# Designing a nanobody against a chitobiose-specific enzyme IIB

The target is the N,N'-diacetylchitobiose-specific enzyme IIB component of PTS.

Target sequence: MKNIVLCCAAGMSTSMLVQRMQAAAQQKGVEVSIKAVPVAEFKDNLAAADIILLGPQVKYEQAKLQAMADPFGKKVAVIDMMDYGMMKGDAVLDKALKLME

Starting nanobody, numbered sequentially rather than by an antibody scheme: QVQLQESGGGLVQPGGSLRLSCAASGSTLIPDLTGWYRQPPGKQREWVATIFSSGLLQYADSVKGRFAISRDNAKNTVYLQMNDLKPEDTAVYYCNAVLGKSLSWGQGTQVTVSS

Predicted complex (target, then binder):
């Protein structure tokens, strides 16, 4: 089972995006755990994650968070703004799965 | 803003040793972490080693037992001791540091391992 953690800006709603990602995983028969947390909780969730996805509003954090994740072998990737804005759970999930290969 | 300067690179024969230095200026604070990365010819930059402010050390599997990262707080410098060097260690080596919300990179130093 792969653990996907989304880190987003405070006050941004990601529950619908997570629900659509979960639905896409069920349709694909892929076993994943998908969780959204504020970017401030990045350190607390790093150990459990197989990949960290950043909402586009916190894109500026990517380089720093990647440096923190490198010693643990974890990737930190930014969700495409169009996929995020349109809540394309299938597209976000597919890109995350490809980055974990 | 912290400024980083690498030094200590050069040409060395297989089995040899080099010590790289990452000197920090512009702040006397110990960074939350300092990391070493390398970019082999024609390849993407890859992580090598990290030292955390706590003193915790982490190494990439490919360098464990051969490389040692350390910090001299009085000199505000992080070292990478590289022993038993192999041709595949040939790369430009970069250090970076995270201090608070900022990430800084050095300019890189060339290490070439060739017989």
């Amino acid at each position: 089972m792969k653990n996907i953690v989304l880190c987003c800006a405070a006050g941004m709603s990601t529950s619908m995006l997570v629900q659509r990602m979960q639905a896409a995983a069920q349709q694909k028969g892929v076993e994943v755990s998908i969780k959204a947390v504020p970017v401030a909780e990045f350190k607390d969730n790093l150990a459990a994650a197989d990949i960290i996805l950043l909402g586009p509003q916190v894109k500026y954090e990517q380089a720093k968070l990647q440096a923190m994740a490198d010693p643990f072998g974890k990737k930190v990737a930014v969700i495409d703004m169009m996929d995020y804005g349109m809540m394309k759970g299938d597209a976000v999930l597919d890109k995350a799965l490809k980055l974990m290969e | 803003q912290v400024q980083l300067q690498e030094s200590g690179g050069g040409l060395v024969q297989p089995g040899g040793s080099l010590r790289l230095s990452c000197a920090a200026s512009g702040s006397t604070l110990i960074p939350d972490l300092t990391g070493w990365y390398r970019q082999p010819p024609g390849k993407q930059r890859e992580w090598v080693a990290t030292i955390f402010s706590s003193g915790l050390l982490q190494y990439a599997d490919s360098v464990k037992g051969r490389f040692a990262i350390s910090r001299d707080n009085a000199k505000n410098t992080v070292y990478l001791q590289m022993n038993d060097l192999k041709p595949e260690d040939t790369a430009v080596y970069y250090c970076n540091a995270v201090l608070g919300k900022s990430l800084s990179w050095g300019q890189g130093t060339q290490v070439t391992v060739s017989s």

Every structure and binding outcome described here comes from computational prediction, not from measurement.

## Candidate 1: T50N and F52N

Placing two asparagines in the binder's CDR2, T50N and F52N, ranks far worse than the starting sequence. Originally, T50 and F52 both rest against target P71, and F52 also meets target F72. The mutant cannot be placed reliably on the target. Small polar amides are probably poor partners for these nonpolar rings, although the two mutations cannot be judged separately.

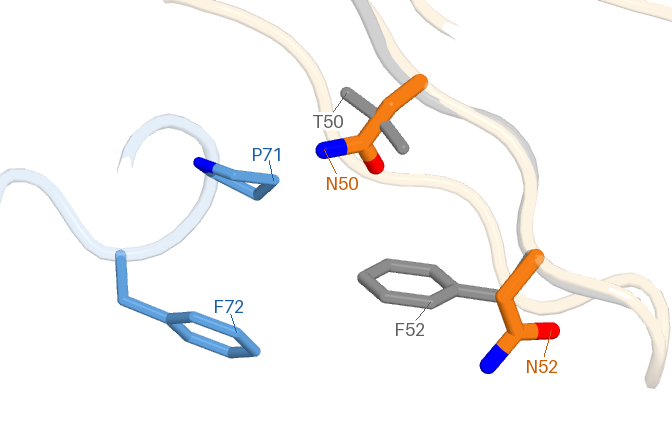
T50N and F52N laid onto the earlier pose near target P71 and F72, with old side chains gray, new ones orange and target residues blue. Dashes in these pictures mark polar contacts in a single prediction; only those that persist from model to model count as bonds in the text.

## Candidate 2: T50K and K101Q

The pair T50K in CDR2 and K101Q in CDR3 is computed to be strongly unfavorable. No dependable binding geometry emerges. In the parent sequence, T50 lies against target P71, while K101 only grazes target K64, so the long, charged side chain at position 50 is the likelier cause.

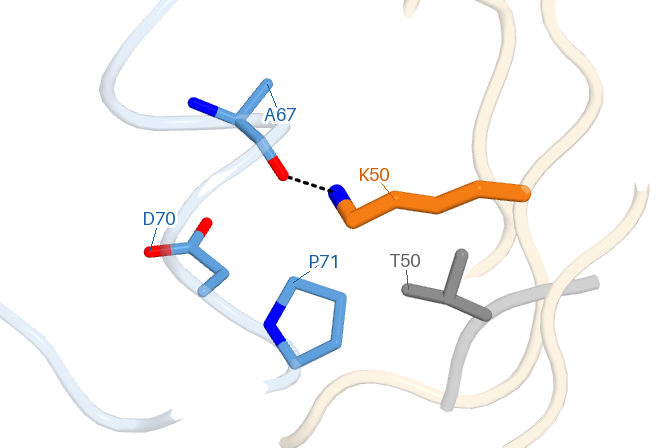
T50K with target A67, D70 and P71.

## Candidate 3: Q58Y

The single CDR2 mutation Q58Y ranks better. Glutamine contacts only target P71, whereas tyrosine reaches both P71 and F72, and binder L33 gains a contact with target A67. Fuller coverage of the two neighboring rings plausibly explains the gain. Q58Y enters the parent sequence.

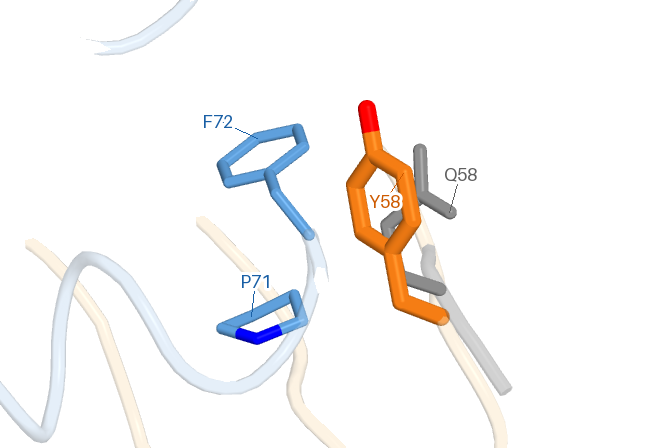
Q58Y beside target P71 and F72.

## Candidate 4: N96M and G100W

With N96M and G100W in CDR3, the design ranks worse. In the parent sequence, N96 brushes target A67 and G100 brushes target K64. The mutant sits differently, with M96 near target G85 and W100 near target M12, both in only faint contact. The added bulk may disfavor the original arrangement without anchoring the new one.

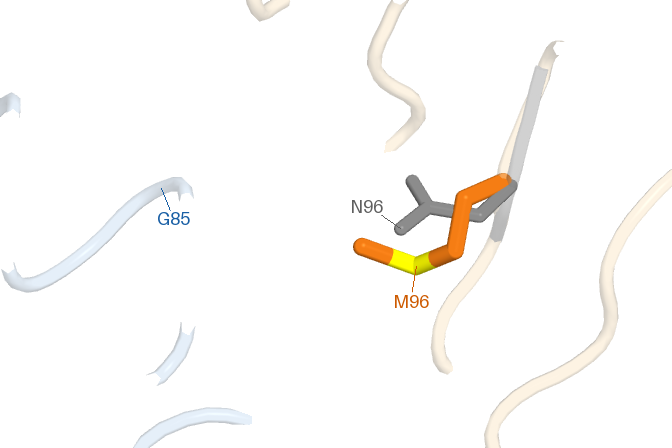
N96M and target G85, with the old binder laid onto the new pose.

## Candidate 5: N96F and V98I

Combining N96F and V98I in CDR3 ranks far worse. Before the change, V98 packs against target K64 and N96 only just reaches target A67; afterward, the binder has no credible placement. Enlarging both residues may crowd the target helix, but no reliable contacts are available to confirm this.

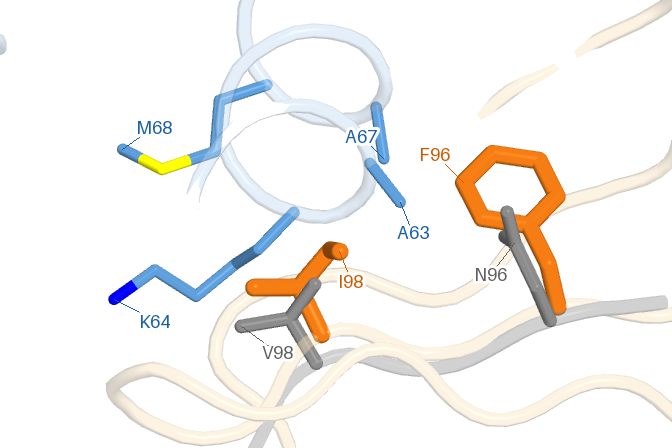
N96F and V98I laid onto the earlier pose, with target A63, K64, A67 and M68.

## Candidate 6: Y58H and K101D

Y58H in CDR2 together with K101D in CDR3 is computed to be favorable. Histidine keeps the contacts that tyrosine makes with target P71 and F72. At position 101, a lysine that grazes the like-charged target K64 gives way to an aspartate that forms a salt bridge with it. The bridge is a tempting explanation, but this comparison isolates neither mutation. Both are carried forward.

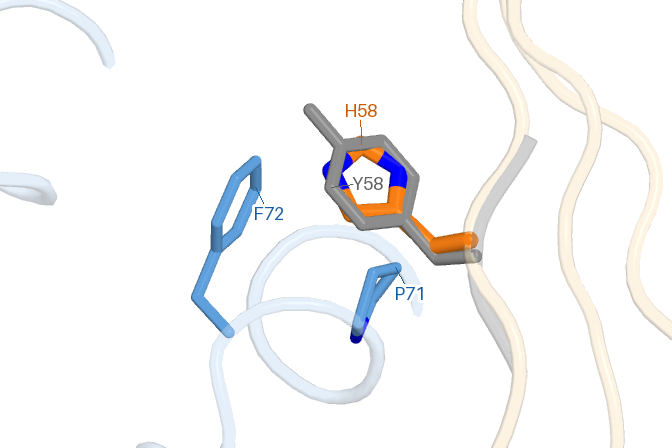
Y58H beside target P71 and F72.

## Candidate 7: D101N and L103M

The CDR3 mutations D101N and L103M rank worse than the parent sequence. Neutral asparagine loses the salt bridge to target K64, while methionine retains leucine's contacts with target A63 and K64. The cost could come from the lost charge, from methionine's different shape and greater flexibility, or from both.

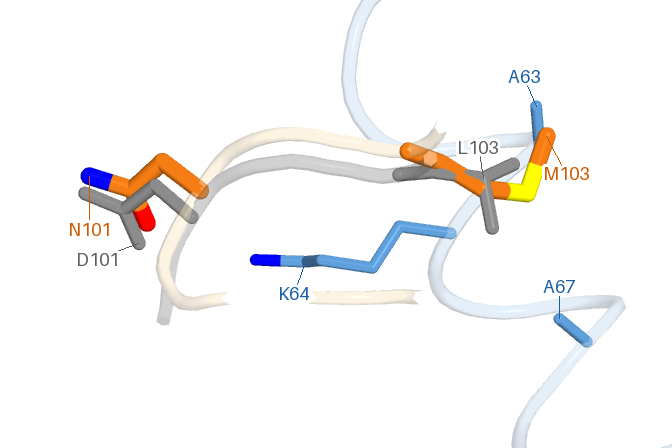
D101N and L103M near target A63, K64 and A67.

## Candidate 8: G55D and V98I

Introducing G55D in CDR2 and V98I in CDR3 leaves the ranking about the same, and neither is kept. Position 55 has no consistent target contact with either residue. Isoleucine at 98 keeps target K64 and adds M68, with no evident net benefit. Its tolerance here suggests that N96F, alone or in combination, is the difficulty in candidate 5.

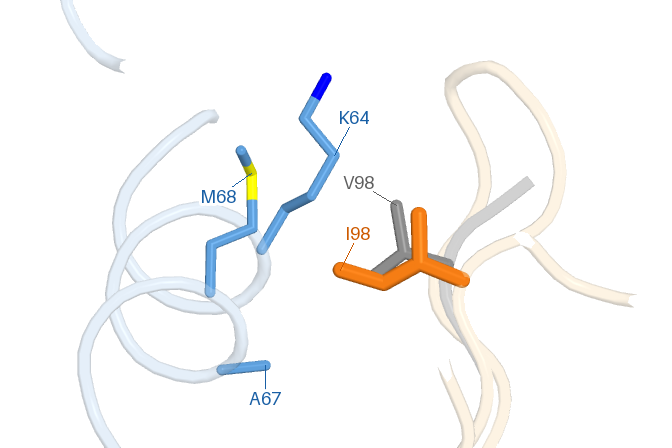
V98I with target K64, A67 and M68.

## Candidate 9: N96L and D101G

In CDR3, N96L with D101G is computed to be roughly neutral, so the parent sequence stays. Leucine turns a marginal contact with target A67 into nonpolar packing, while glycine gives up the salt bridge to target K64. A gain may offset a loss, or neither interaction may matter much.

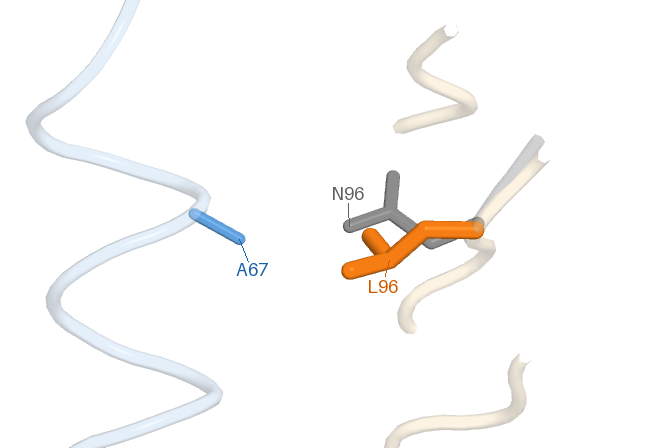
N96L beside target A67.

## Candidate 10: H58K and D101K

Two lysines, from H58K in CDR2 and D101K in CDR3, make a candidate that ranks better. K58 still lies against target P71 and F72, as lysine's long hydrocarbon segment allows. Position 101 returns to its starting residue and loses the salt bridge to target K64. The contacts do not explain the improvement. This candidate becomes the parent sequence.

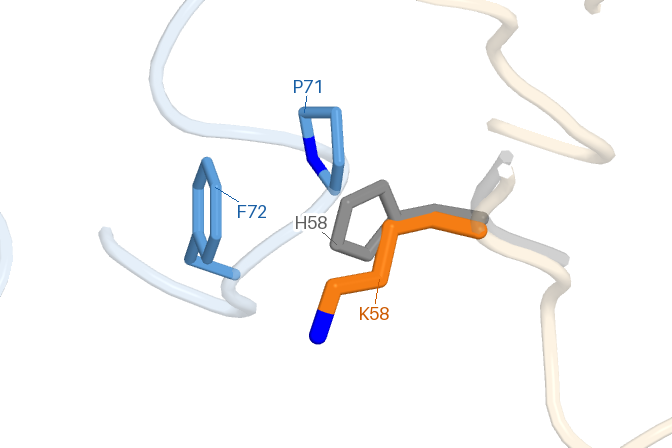
H58K beside target P71 and F72.

## Candidate 11: L33T and F52Y

L33T in CDR1 paired with F52Y in CDR2 is computed to be highly unfavorable. The parent sequence sets L33 against target M68 and F52 against target P71 and F72, but the mutant's position is uncertain. Each mutation brings a hydroxyl into a nonpolar contact, which is likely to be costly without a hydrogen-bond partner.

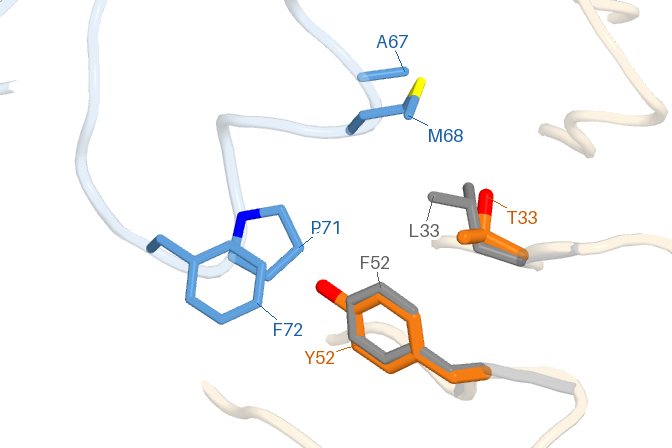
L33T and F52Y laid onto the earlier pose, with target A67, M68, P71 and F72.

## Candidate 12: K101D

On its own, K101D in CDR3 ranks about level with the parent sequence and is not retained. The salt bridge to target K64 returns without a clear benefit, perhaps because pairing the charges barely repays their lost contact with water. This single mutation points to H58K as the source of the gain in candidate 10, and it casts doubt on the salt bridge as the explanation for candidate 6.

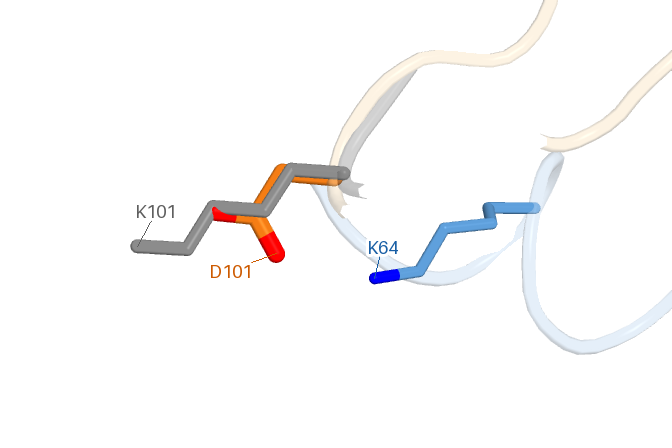
K101D and target K64.

## Candidate 13: F52Y and K58R

Making both F52Y and K58R in CDR2 ranks far worse. The binder shifts: Y52 only skims target M68, P71 and F72, and R58 keeps target P71 but loses F72. Both candidates containing F52Y fare badly, which suggests that its hydroxyl is unwelcome, although neither tests it alone.

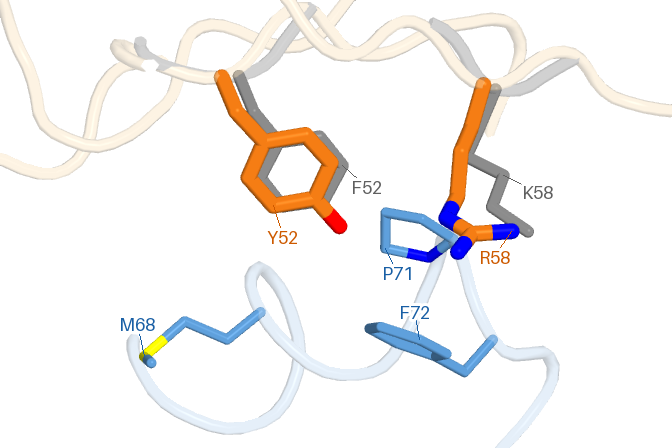
F52Y and K58R near target M68, P71 and F72.

## Candidate 14: L33I and F52I

The isoleucine mutations L33I in CDR1 and F52I in CDR2 are computed to be strongly unfavorable. I33 still meets target M68, but I52 contacts only target F72, losing P71. Nonpolar character alone seems insufficient. A branched side chain may not replace phenylalanine's flat face, and the altered shape at 33 may also contribute.

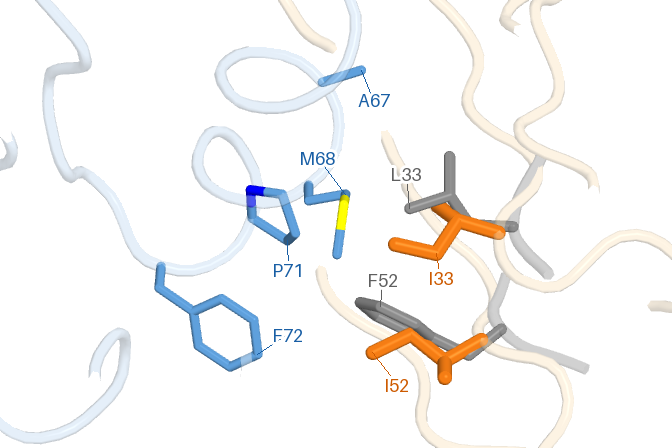
L33I and F52I with target A67, M68, P71 and F72.

## Candidate 15: S53D and K101D

The ranking is essentially unchanged by S53D in CDR2 plus K101D in CDR3, and the parent sequence is kept. Neither serine nor aspartate at 53 engages the target consistently. D101 again pairs with target K64 and, as in candidate 12, no predicted advantage follows.

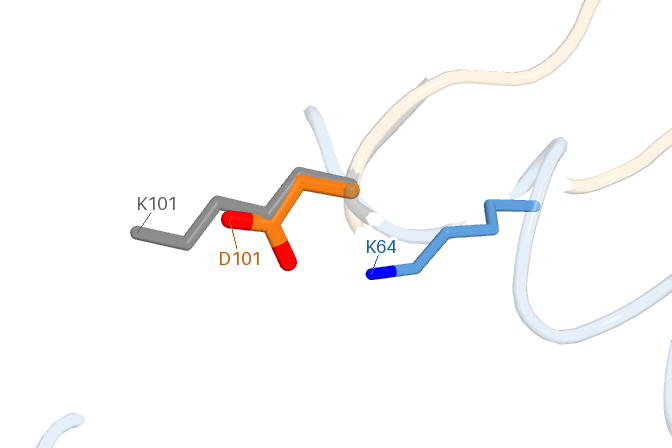
K101D beside target K64.

## Candidate 16: V98M and S102G

A CDR3 carrying V98M and S102G ranks far worse. In the parent sequence, V98 rests on target K64 and S102 touches it lightly; the mutant yields no trustworthy complex. Methionine may be too long for a space that accepts valine or isoleucine, or glycine may loosen the loop.

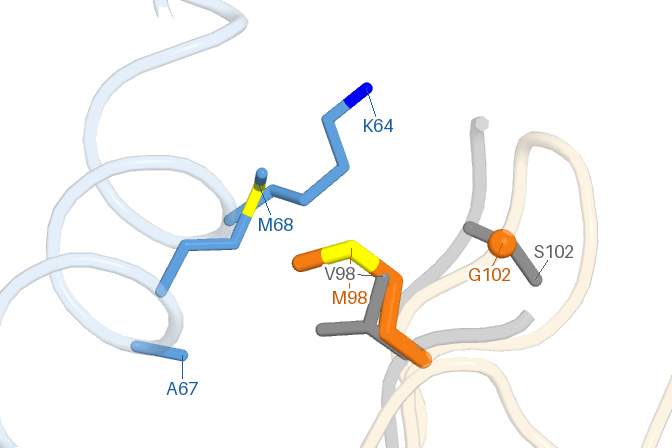
V98M and S102G laid onto the earlier pose, with target K64, A67 and M68.

## Candidate 17: L33K and L103M

Together, L33K in CDR1 and L103M in CDR3 are computed to be very unfavorable. The parent sequence has L33 against target M68 and L103 against target A63 and K64, whereas the mutant has no well-defined placement. A charge beside M68 is a plausible cause, but L103M also appears in the unfavorable candidate 7 and may share the cost.

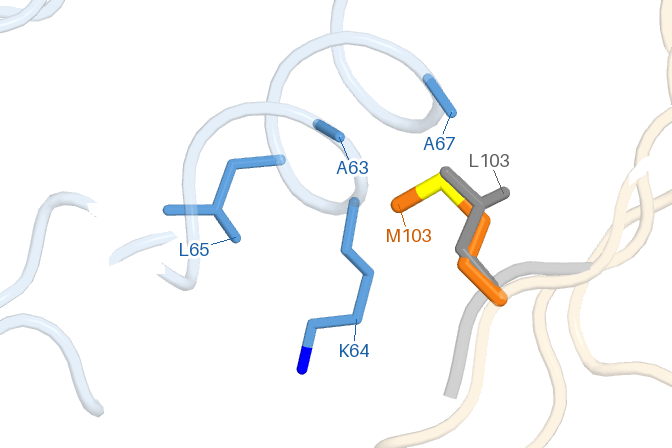
L103M laid onto the earlier pose, with target A63, K64, L65 and A67.

## Candidate 18: F52M and L103I

With F52M in CDR2 and L103I in CDR3, the candidate ranks worse. M52 keeps target P71 and F72, I103 keeps target A63 and K64, and binder L33 adds target A67. These contacts do not account for the decline, which may reflect a less snug fit against the same partners.

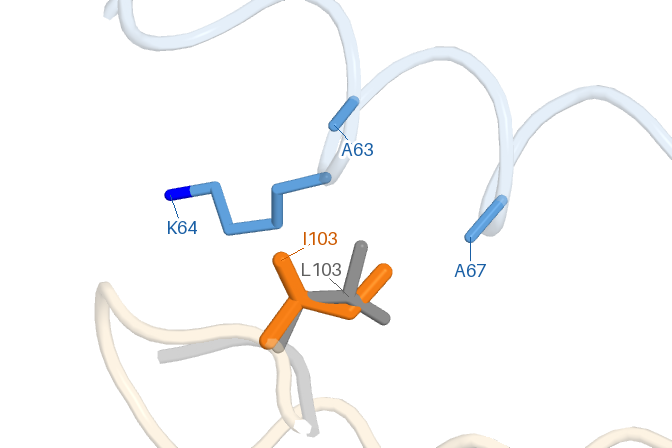
L103I near target A63, K64 and A67.

## The resulting design

Candidate 10 is the best design overall. It ranks far better than the start, and its interface is predicted with moderate confidence. Because position 101 returns to lysine, the only net mutation is Q58K, reached by way of tyrosine and histidine.

Final sequence: QVQLQESGGGLVQPGGSLRLSCAASGSTLIPDLTGWYRQPPGKQREWVATIFSSGLLKYADSVKGRFAISRDNAKNTVYLQMNDLKPEDTAVYYCNAVLGKSLSWGQGTQVTVSS

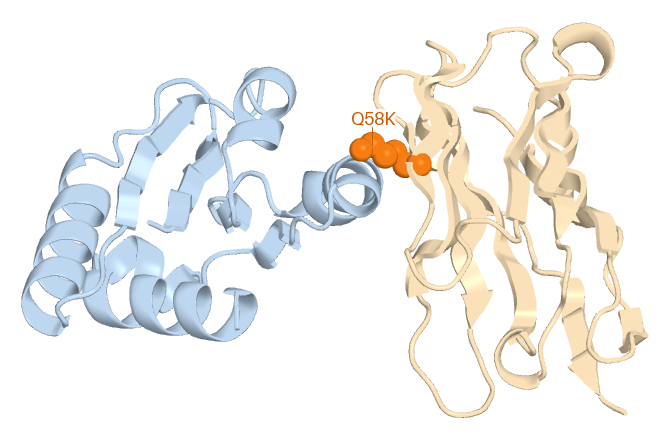
The final complex, with the target pale blue, the binder pale orange and the Q58K side chain as orange spheres.

## What this target wants from a binder

The predictions favor a binder that closely covers the helical surface from target A63 to F72. Binder T50, F52 and K58 gather around target P71, with the latter two also reaching F72. The favored residues are a compact threonine at 50 and phenylalanine at 52, although all alternatives there come with a second mutation. Position 58 accepts several side chains that span both target rings, and lysine ranks best. In the binder's framework, Y37 hydrogen-bonds to target D70 and W47 lies against target D70 and P71; neither is tested by mutation.

Elsewhere, the predictions favor branched nonpolar side chains: binder L33 against target M68, valine or isoleucine at 98 against target K64, and L103 against target A63 and K64. Aspartate appears tolerated at binder positions 53 and 55, and a salt bridge from position 101 adds little to predicted binding.

As far as paired mutations can show, the predictions disfavor polar or charged residues at binder position 33, asparagine or lysine at 50, large aromatic residues at 96 or 100, and methionine at 98. They also argue against replacing F52 or L103, even with side chains of similar chemistry.